Mutational analysis of a nanobody designed against XisI

The target was the bacterial XisI protein: MDRLDLYRDLIQQVLSEFADWANSSPSQESEMICLFDEKRDHYLVLRARWGEYRCMQGAQIFVRIRNGKIWIEEDWTEDGIVTDLLEAGISEEEIVLGFQPPEMRQLTDFAVI

The starting nanobody, numbered sequentially rather than by an antibody scheme, was: QVQLVESGGGLVQAGGSLRLSCAASGNTLLINTKGWYRQTPGSQRELVATISINVVTGAGNTNYVDSVKGRFTISGDNAKNTVYLQMSSLKPEDTAVYYCNLRKTIGIIGRTFDYWGQGTQVTVSS

A model of the two together, with the target as the first chain:
Amino acid sequence: MDRLDLYRDLIQQVLSEFADWANSSPSQESEMICLFDEKRDHYLVLRARWGEYRCMQGAQIFVRIRNGKIWIEEDWTEDGIVTDLLEAGISEEEIVLGFQPPEMRQLTDFAVI
Amino acid sequence: QVQLVESGGGLVQAGGSLRLSCAASGNTLLINTKGWYRQTPGSQRELVATISINVVTGAGNTNYVDSVKGRFTISGDNAKNTVYLQMSSLKPEDTAVYYCNLRKTIGIIGRTFDYWGQGTQVTVSS
């Protein structure tokens, strides 16, 4: 299996498992919706919930593959998708914490770009 | 959903050998630990051997209970979604039902899930 194809499969499976788990609560006020575009390598879990006066939507998790690396653009989970990526053996050099400003990325072991 | 089918059990004389196989079907991408456990009537199921496989690199680490070290070898074939237990120098004390286990860990939600086979009987006669 090609390396990026493995990354695509891993990202989609982890995000699908998160959404399925999050949607299983009977008292749930929010819905987690997976929106995956493999052609452009955009992987989104959209959180949709009804607020006091209107429906609120936001990115719960947003991951991209850019220039052969995994970019974590948004991750509002407690443990984070990075946990699953590292457990699978993906090197820190292959992961960019895109939610951080570039200068802050230099202080980590993850890739800057 | 992962389904497991064990095979290779049976009756063997002390000092003999058996090879157990566990074939997995379904989506195993997030399975990070595979193992063999055994149980005798009236006792709790005990760990025999585990293998932890890194999905990207294919590297694996093995662990064994002391009573089987040097006699049993766990191995895996990722292409066939199969885990094996090679048992050598078998003793009557090894008589038990042997169970295959696959463990899925989903770090983003902090949860683990265990899948078990139906078990295969190993009987070692003196």
């Amino acid at each position: 299996m090609d390396r990026l194809d493995l990354y695509r499969d891993l990202i989609q499976q982890v995000l699908s498992e998160f959404a399925d788990w999050a949607n299983s609560s009977p008292s749930q006020e929010s819905e987690m919706i997976c929106l995956f575009d493999e052609k452009r390598d955009h992987y989104l879990v959209l959180r949709a919930r009804w607020g006091e006066y209107r429906c609120m939507q936001g990115a719960q998790i947003f991951v991209r593959i850019r220039n052969g690396k995994i970019w974590i653009e948004e991750d509002w989970t407690e443990d984070g998708i990075v946990t699953d990526l590292l457990e699978a053996g993906i090197s820190e050099e292959e992961i960019v914490l895109g939610f951080q400003p570039p200068e802050m990325r230099q202080l980590t072991d993850f890739a800057v770009i | 959903q992962v389904q497991l089918v064990e095979s290779g059990g049976g009756l063997v004389q002390a000092g003999g050998s058996l090879r157990l196989s566990c074939a997995a079907s379904g989506n195993t991408l997030l399975i990070n630990t595979k193992g063999w456990y055994r149980q005798t009537p009236g006792s709790q199921r005990e760990l025999v051997a585990t293998i932890s496989i890194n999905v990207v690199t294919g590297a694996g680490n093995t662990n064994y209970v002391d009573s089987v070290k040097g006699r049993f070898t766990i191995s895996g074939d990722n292409a066939k979604n199969t885990v094996y237990l090679q048992m050598s120098s078998l003793k009557p004390e090894d008589t038990a039902v042997y169970y295959c286990n696959l463990r899925k860990t989903i770090g983003i939600i902090g949860r683990t899930f265990d899948y078990w086979g139906q078990g295969t009987q190993v009987t070692v006669s003196s």

All structures and outcomes below were computed from predicted interfaces, not measured.

1. The first variant combined L30→R in the nanobody's CDR1 with R111→A in CDR3. L30 had rested against target Q13 and V14, while R111 grazed target W21. The predicted binding outlook was strongly negative, and the starting design remained the running best. No reliable complex emerged. A charge beside the nonpolar V14 may have been costly, although the two mutations could not be separated.

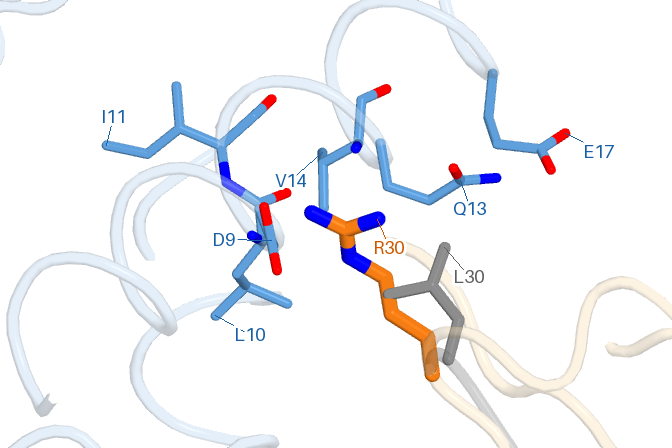
L30→R overlaid on the earlier design's pose near target Q13, V14 and E17, with the old side chain gray, the new one orange and target residues blue. Here and below, any dashes link polar atoms that lie close in one sampled model; the text counts only contacts that most of the models share.

2. V55→M in CDR2 was paired with G110→A in CDR3. V55 had touched target L6 and formed a backbone-to-backbone hydrogen bond with target A88; G110 brushed target D79. Predicted affinity was far lower than for the running best, and the binder could not be placed with confidence. Either a longer side chain at 55 or lost glycine flexibility might have been responsible.

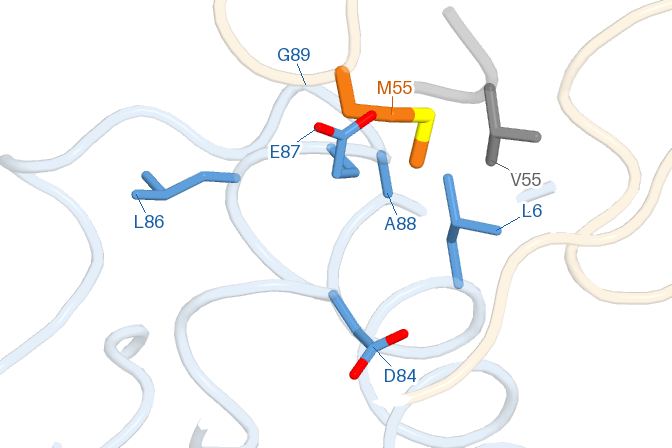
V55→M overlaid on the earlier pose, near target L6 and A88.

3. The binder was changed by V55→F, at the same contact with target L6 and A88, and by K104→N, at a CDR3 lysine salt-bridged to target E17. What followed for predicted binding was severe impairment, with no dependable binding geometry. Asparagine cannot preserve the charge pair, and phenylalanine may have crowded the backbone pairing.

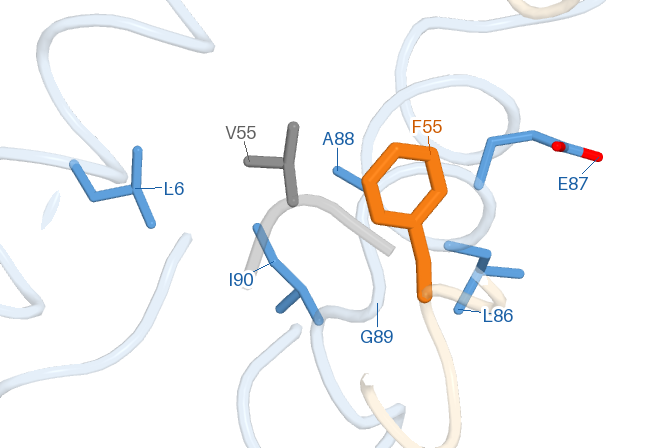
V55→F overlaid on the earlier pose, near target L6, A88 and G89.

4. L30→P replaced the leucine lying against target Q13 and V14, and T105→V replaced a CDR3 threonine in marginal contact with target D84. Once these were made, the binder was expected to grip far more loosely than the running best. Its placement was uncertain; proline may have distorted CDR1, but its effect was not isolated.

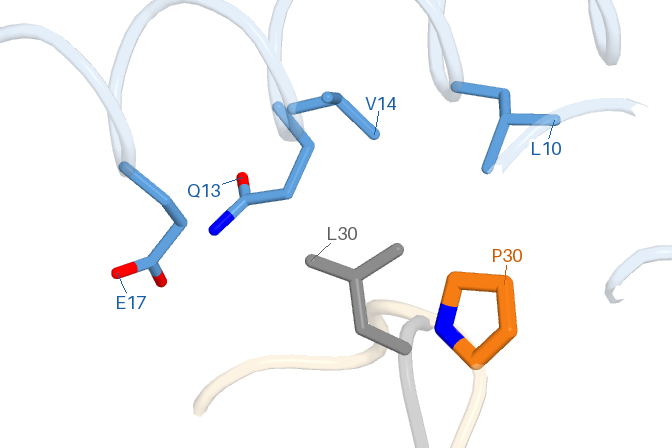
L30→P overlaid on the earlier pose, near target Q13 and V14.

5. N54→E altered a CDR2 residue that only skimmed target E87, A88 and G89. Taken on its own, it appeared to disfavor predicted binding strongly, and no convincing complex formed. The added negative charge was plausibly repelled by target E87.

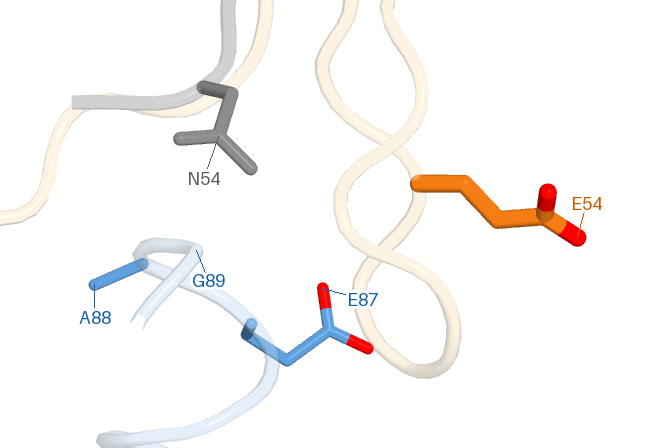
N54→E overlaid on the earlier pose, near target E87, A88 and G89.

6. L29→I in CDR1 accompanied G107→A in CDR3. L29 had lain against target D9, L10 and Q13, and the G107 backbone hydrogen-bonded to target D84. The computed outlook was positive, and the variant became the running best. I29 additionally reached target L6, which binder V55 released, and binder N27 moved its hydrogen bond from target Q13 to D9. A107 kept the backbone bond and gained target T83. Its methyl group may have filled a small gap, though neither mutation was tested alone.

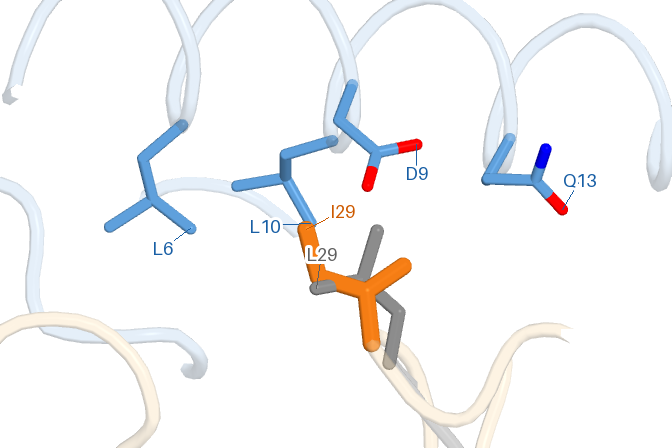
L29→I beside target L6, D9, L10 and Q13.

7. L30→V and I108→V shortened two nonpolar side chains. L30 had contacted target Q13 and V14; I108, in CDR3, sat among target V14, F18, T77, G80, I81 and D84, with a backbone hydrogen bond to D84. Modelled affinity fell far below that of the running best, and no trustworthy pose remained. One or both valines probably left hydrophobic surface unfilled.

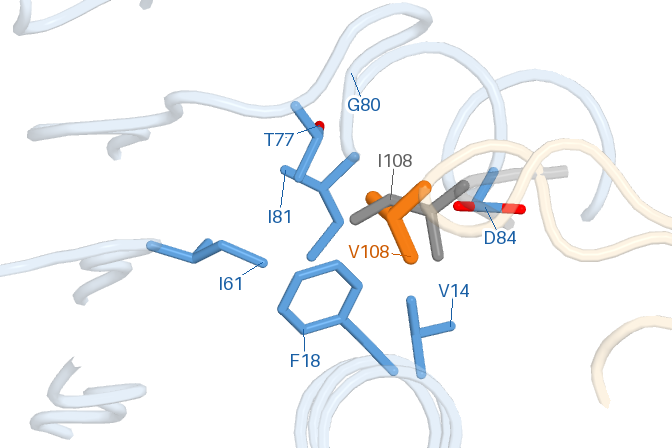
I108→V among target V14, F18, T77, G80, I81 and D84.

8. The binder was changed by N54→Q, where asparagine made only glancing contact with target A88 and G89. The predicted result was enhancement, and this variant became the running best. Q54 settled against both residues, while binder V56 gained target Y7 and binder T57 gained target G89. Glutamine has the reach of glutamate without its charge, suggesting that length helped here provided the side chain stayed neutral.

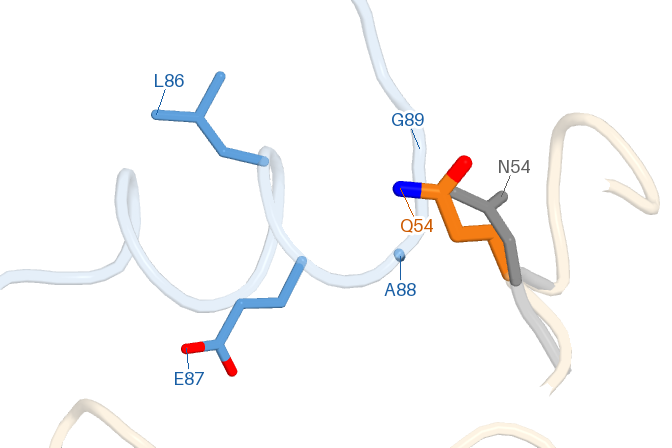
N54→Q beside target E87, A88 and G89.

9. V56→L enlarged a CDR2 residue that touched target Y7, A88, G89 and I90 and paired its backbone with A88. With this mutation, the binder was predicted to hold the target more loosely than the running best did. L56 retained those interactions and added target L6, so the contacts did not explain the decline. Valine's β-branching may better suit the local backbone.

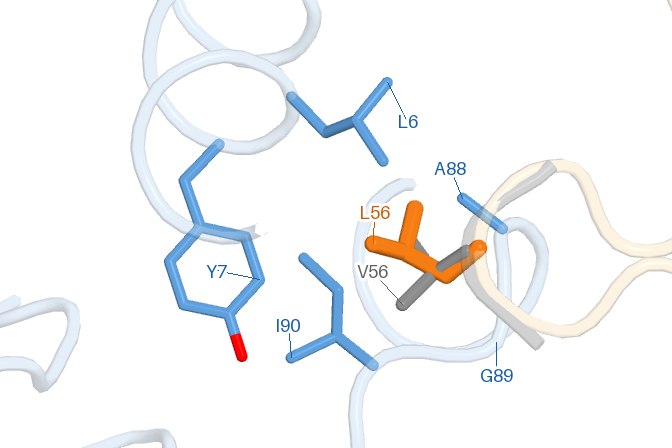
V56→L beside target L6, Y7, A88, G89 and I90.

10. L30→F put an aromatic ring where leucine had met target Q13 and V14. By itself, it appeared highly unfavorable to computed binding, leaving the binder without a well-defined position. The rigid ring probably fitted this helix face less well than leucine.

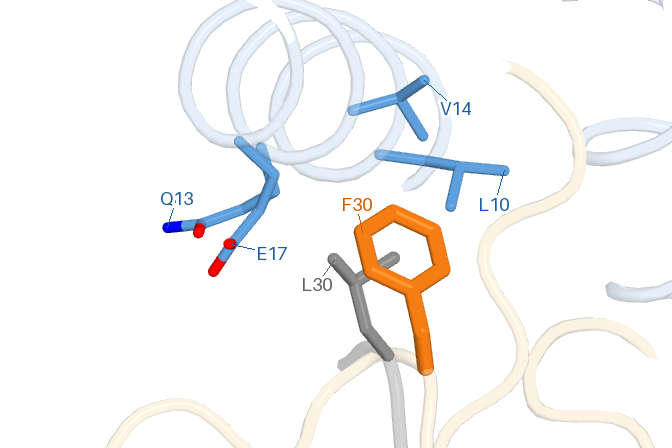
L30→F beside target L10, Q13, V14 and E17.

11. N27→P in CDR1 was combined with A107→P. N27 had hydrogen-bonded to target D9 and touched Q13; A107 contacted target T83 and bonded through its backbone to D84. The predicted outlook was negative. P27 made no persistent contact, and P107 touched T83 and D84 without the hydrogen bond. Proline has neither a side-chain amide nor a backbone NH, so either lost bond could have contributed.

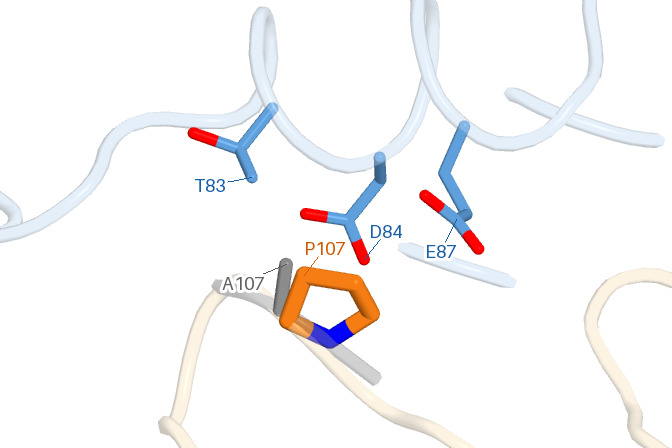
A107→P beside target T83, D84 and E87.

12. I29→L restored the original residue where isoleucine had touched target L6, D9, L10 and Q13, while I106→L altered a CDR3 contact with target E17. Predicted affinity was higher than for the running best, which this variant replaced. L29 gave up L6, and L106 still lay against E17. Binder L30 gained target E17, binder V55 gained target L10, and the N27 hydrogen bond returned to target Q13. The loops may have seated better along the helix, but this variant could not apportion the credit.

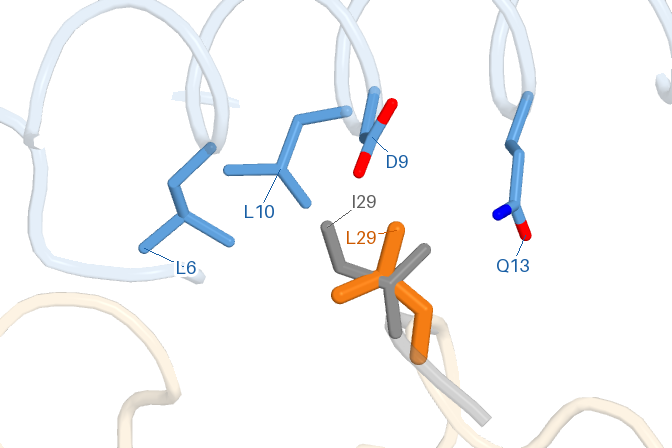
I29→L beside target L6, D9, L10 and Q13.

13. The binder was changed by L106→R and A107→F. L106 had rested on target E17, and A107 touched target T83 while hydrogen-bonding to D84. Marked impairment of predicted binding followed. Yet R106 touched target V14 and formed salt bridges with E17 and D84, while F107 kept the backbone bond and spread over T83, D84 and E87. Binder L30 lost target E17. The new contacts may not have repaid the crowding or the cost of stripping water from charged groups.

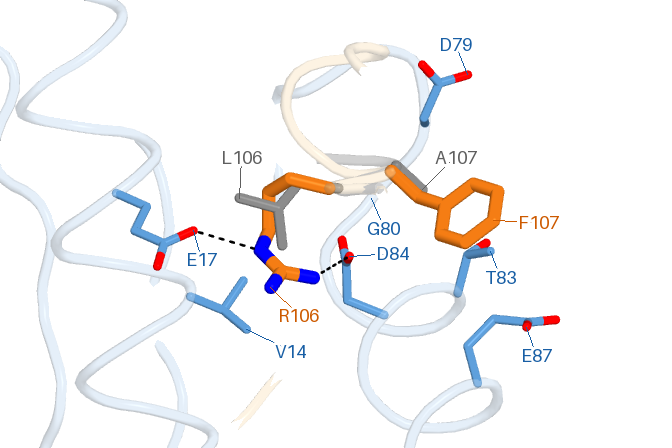
L106→R and A107→F near target V14, E17, T83, D84 and E87.

14. K104→R exchanged the positive partner in the salt bridge to target E17. Once it was made, the modelled grip was looser than that of the running best. The bridge survived, but binder L30 and I109 both lost contact with E17, suggesting that the broader guanidinium group disturbed the packing around that glutamate.

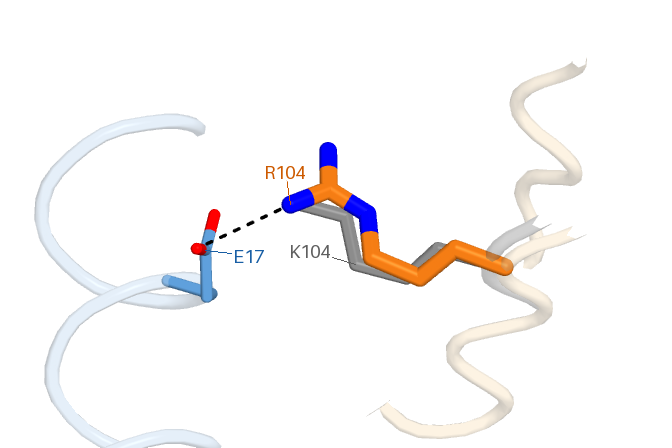
K104→R beside target E17.

15. I109→Y changed a CDR3 residue lying against target E17, F18 and W21. Taken alone, it appeared to weaken predicted binding. Y109 kept these contacts and added a hydrogen bond to E17, but binder I108 lost target G80 and binder V55 lost its packing against target A88. Accommodating the ring may have shifted the binder.

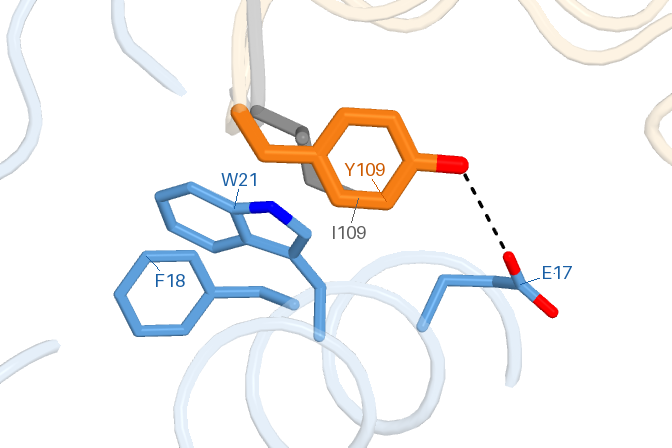
I109→Y beside target E17, F18 and W21.

16. L30→F was paired with V56→F. L30 had touched target Q13, V14 and E17; V56 met target L6, Y7, A88 and G89, pairing backbones with A88. The computed outlook was strongly negative. F30 exchanged E17 for target L10, F56 added target L10 and I90, and binder V55 lost its packing against L10 and A88. The rings may have displaced V55, although L30→F had already fared poorly alone.

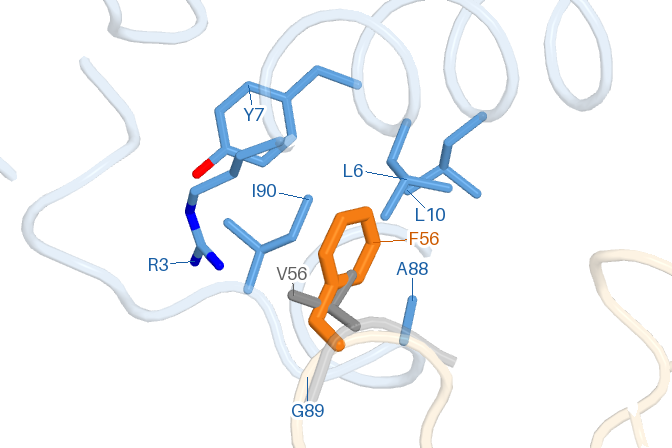
V56→F among target L6, Y7, L10, A88, G89 and I90.

17. L30→T introduced a small polar residue at the contact with target Q13, V14 and E17. Expected affinity was lower than for the running best. T30 kept these contacts and hydrogen-bonded to E17, but amid other shifts binder L29 lost target Q13 and binder V55 lost target L10. The polar bond apparently could not substitute for leucine's nonpolar shape.

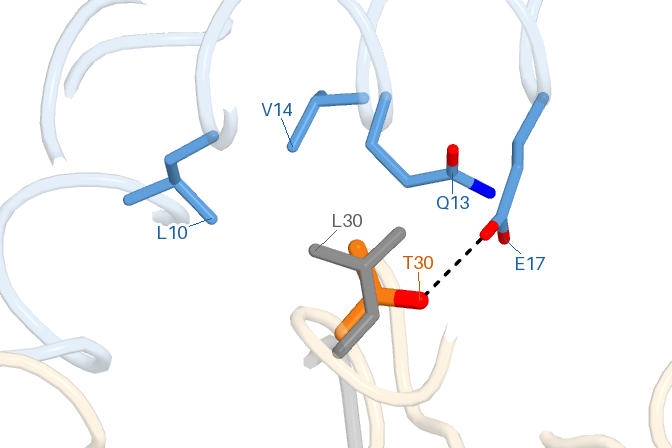
L30→T beside target L10, Q13, V14 and E17.

18. The binder was changed by L106→I, reverting the residue against target E17. Predicted binding was impaired. I106 still touched E17, but binder L30 no longer did. This isolated a preference for leucine at 106, whose more distant branch point may have let its neighbors close around the glutamate.

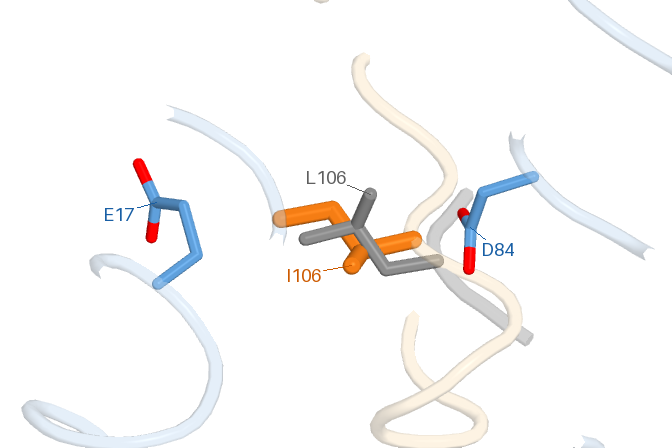
L106→I beside target E17 and D84.

19. T57→Q in CDR2 accompanied I109→W. T57 had touched target G89, and I109 lay against target E17, F18 and W21. With both in place, the binder was predicted to grip far more loosely than the running best, and no credible complex was obtained. Excess bulk at 109 would agree with the tyrosine result, but Q57 could also have contributed.

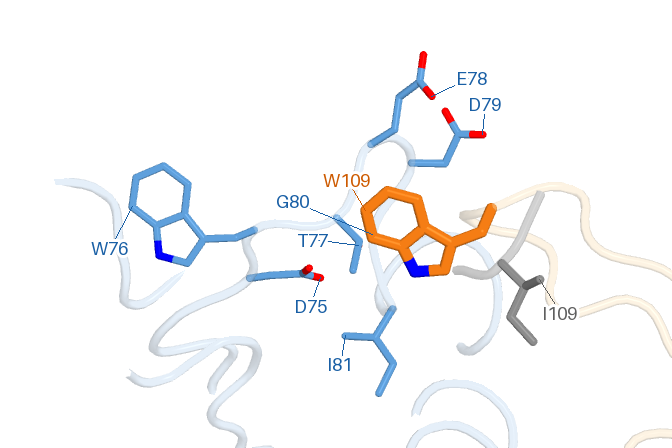
I109→W overlaid on the earlier pose, near target W76, T77, D79 and G80.

The best design overall was variant 12, carrying N54→Q, I106→L and G107→A. Its interface was modelled with confidence, and its predicted binding was far better than that of the starting design.

Its sequence was: QVQLVESGGGLVQAGGSLRLSCAASGNTLLINTKGWYRQTPGSQRELVATISIQVVTGAGNTNYVDSVKGRFTISGDNAKNTVYLQMSSLKPEDTAVYYCNLRKTLAIIGRTFDYWGQGTQVTVSS

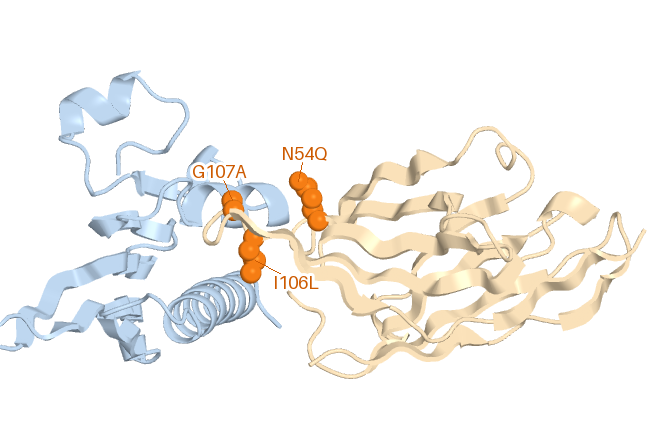
The final complex, with the target pale blue, the binder pale orange and side chains that differ from the start as orange spheres.

The predictions favored medium-sized aliphatic side chains against the target's helical face from L6 to W21: binder leucines at 29 and 30 over target L10, Q13 and V14, and isoleucines at 108 and 109 against target F18 and its neighbors. Target E17 was best served by a lysine salt bridge from binder 104, with leucine at 106 alongside. Near target A88 and G89, the preferred binder had neutral glutamine at 54 and compact valines at 55 and 56, paired through their backbones with A88. Alanine at 107 touched target T83 and, like I108, kept a backbone hydrogen bond to D84. The preferences at 29, 55, 107 and 108 rested only on combined mutations.

The predictions argued against replacing binder L30, placing negative charge at 54, or introducing aromatic rings or prolines at the positions tried. Extra contacts, hydrogen bonds and salt bridges did not by themselves improve predicted binding; this target appeared to favor close fit with its backbone hydrogen bonds intact.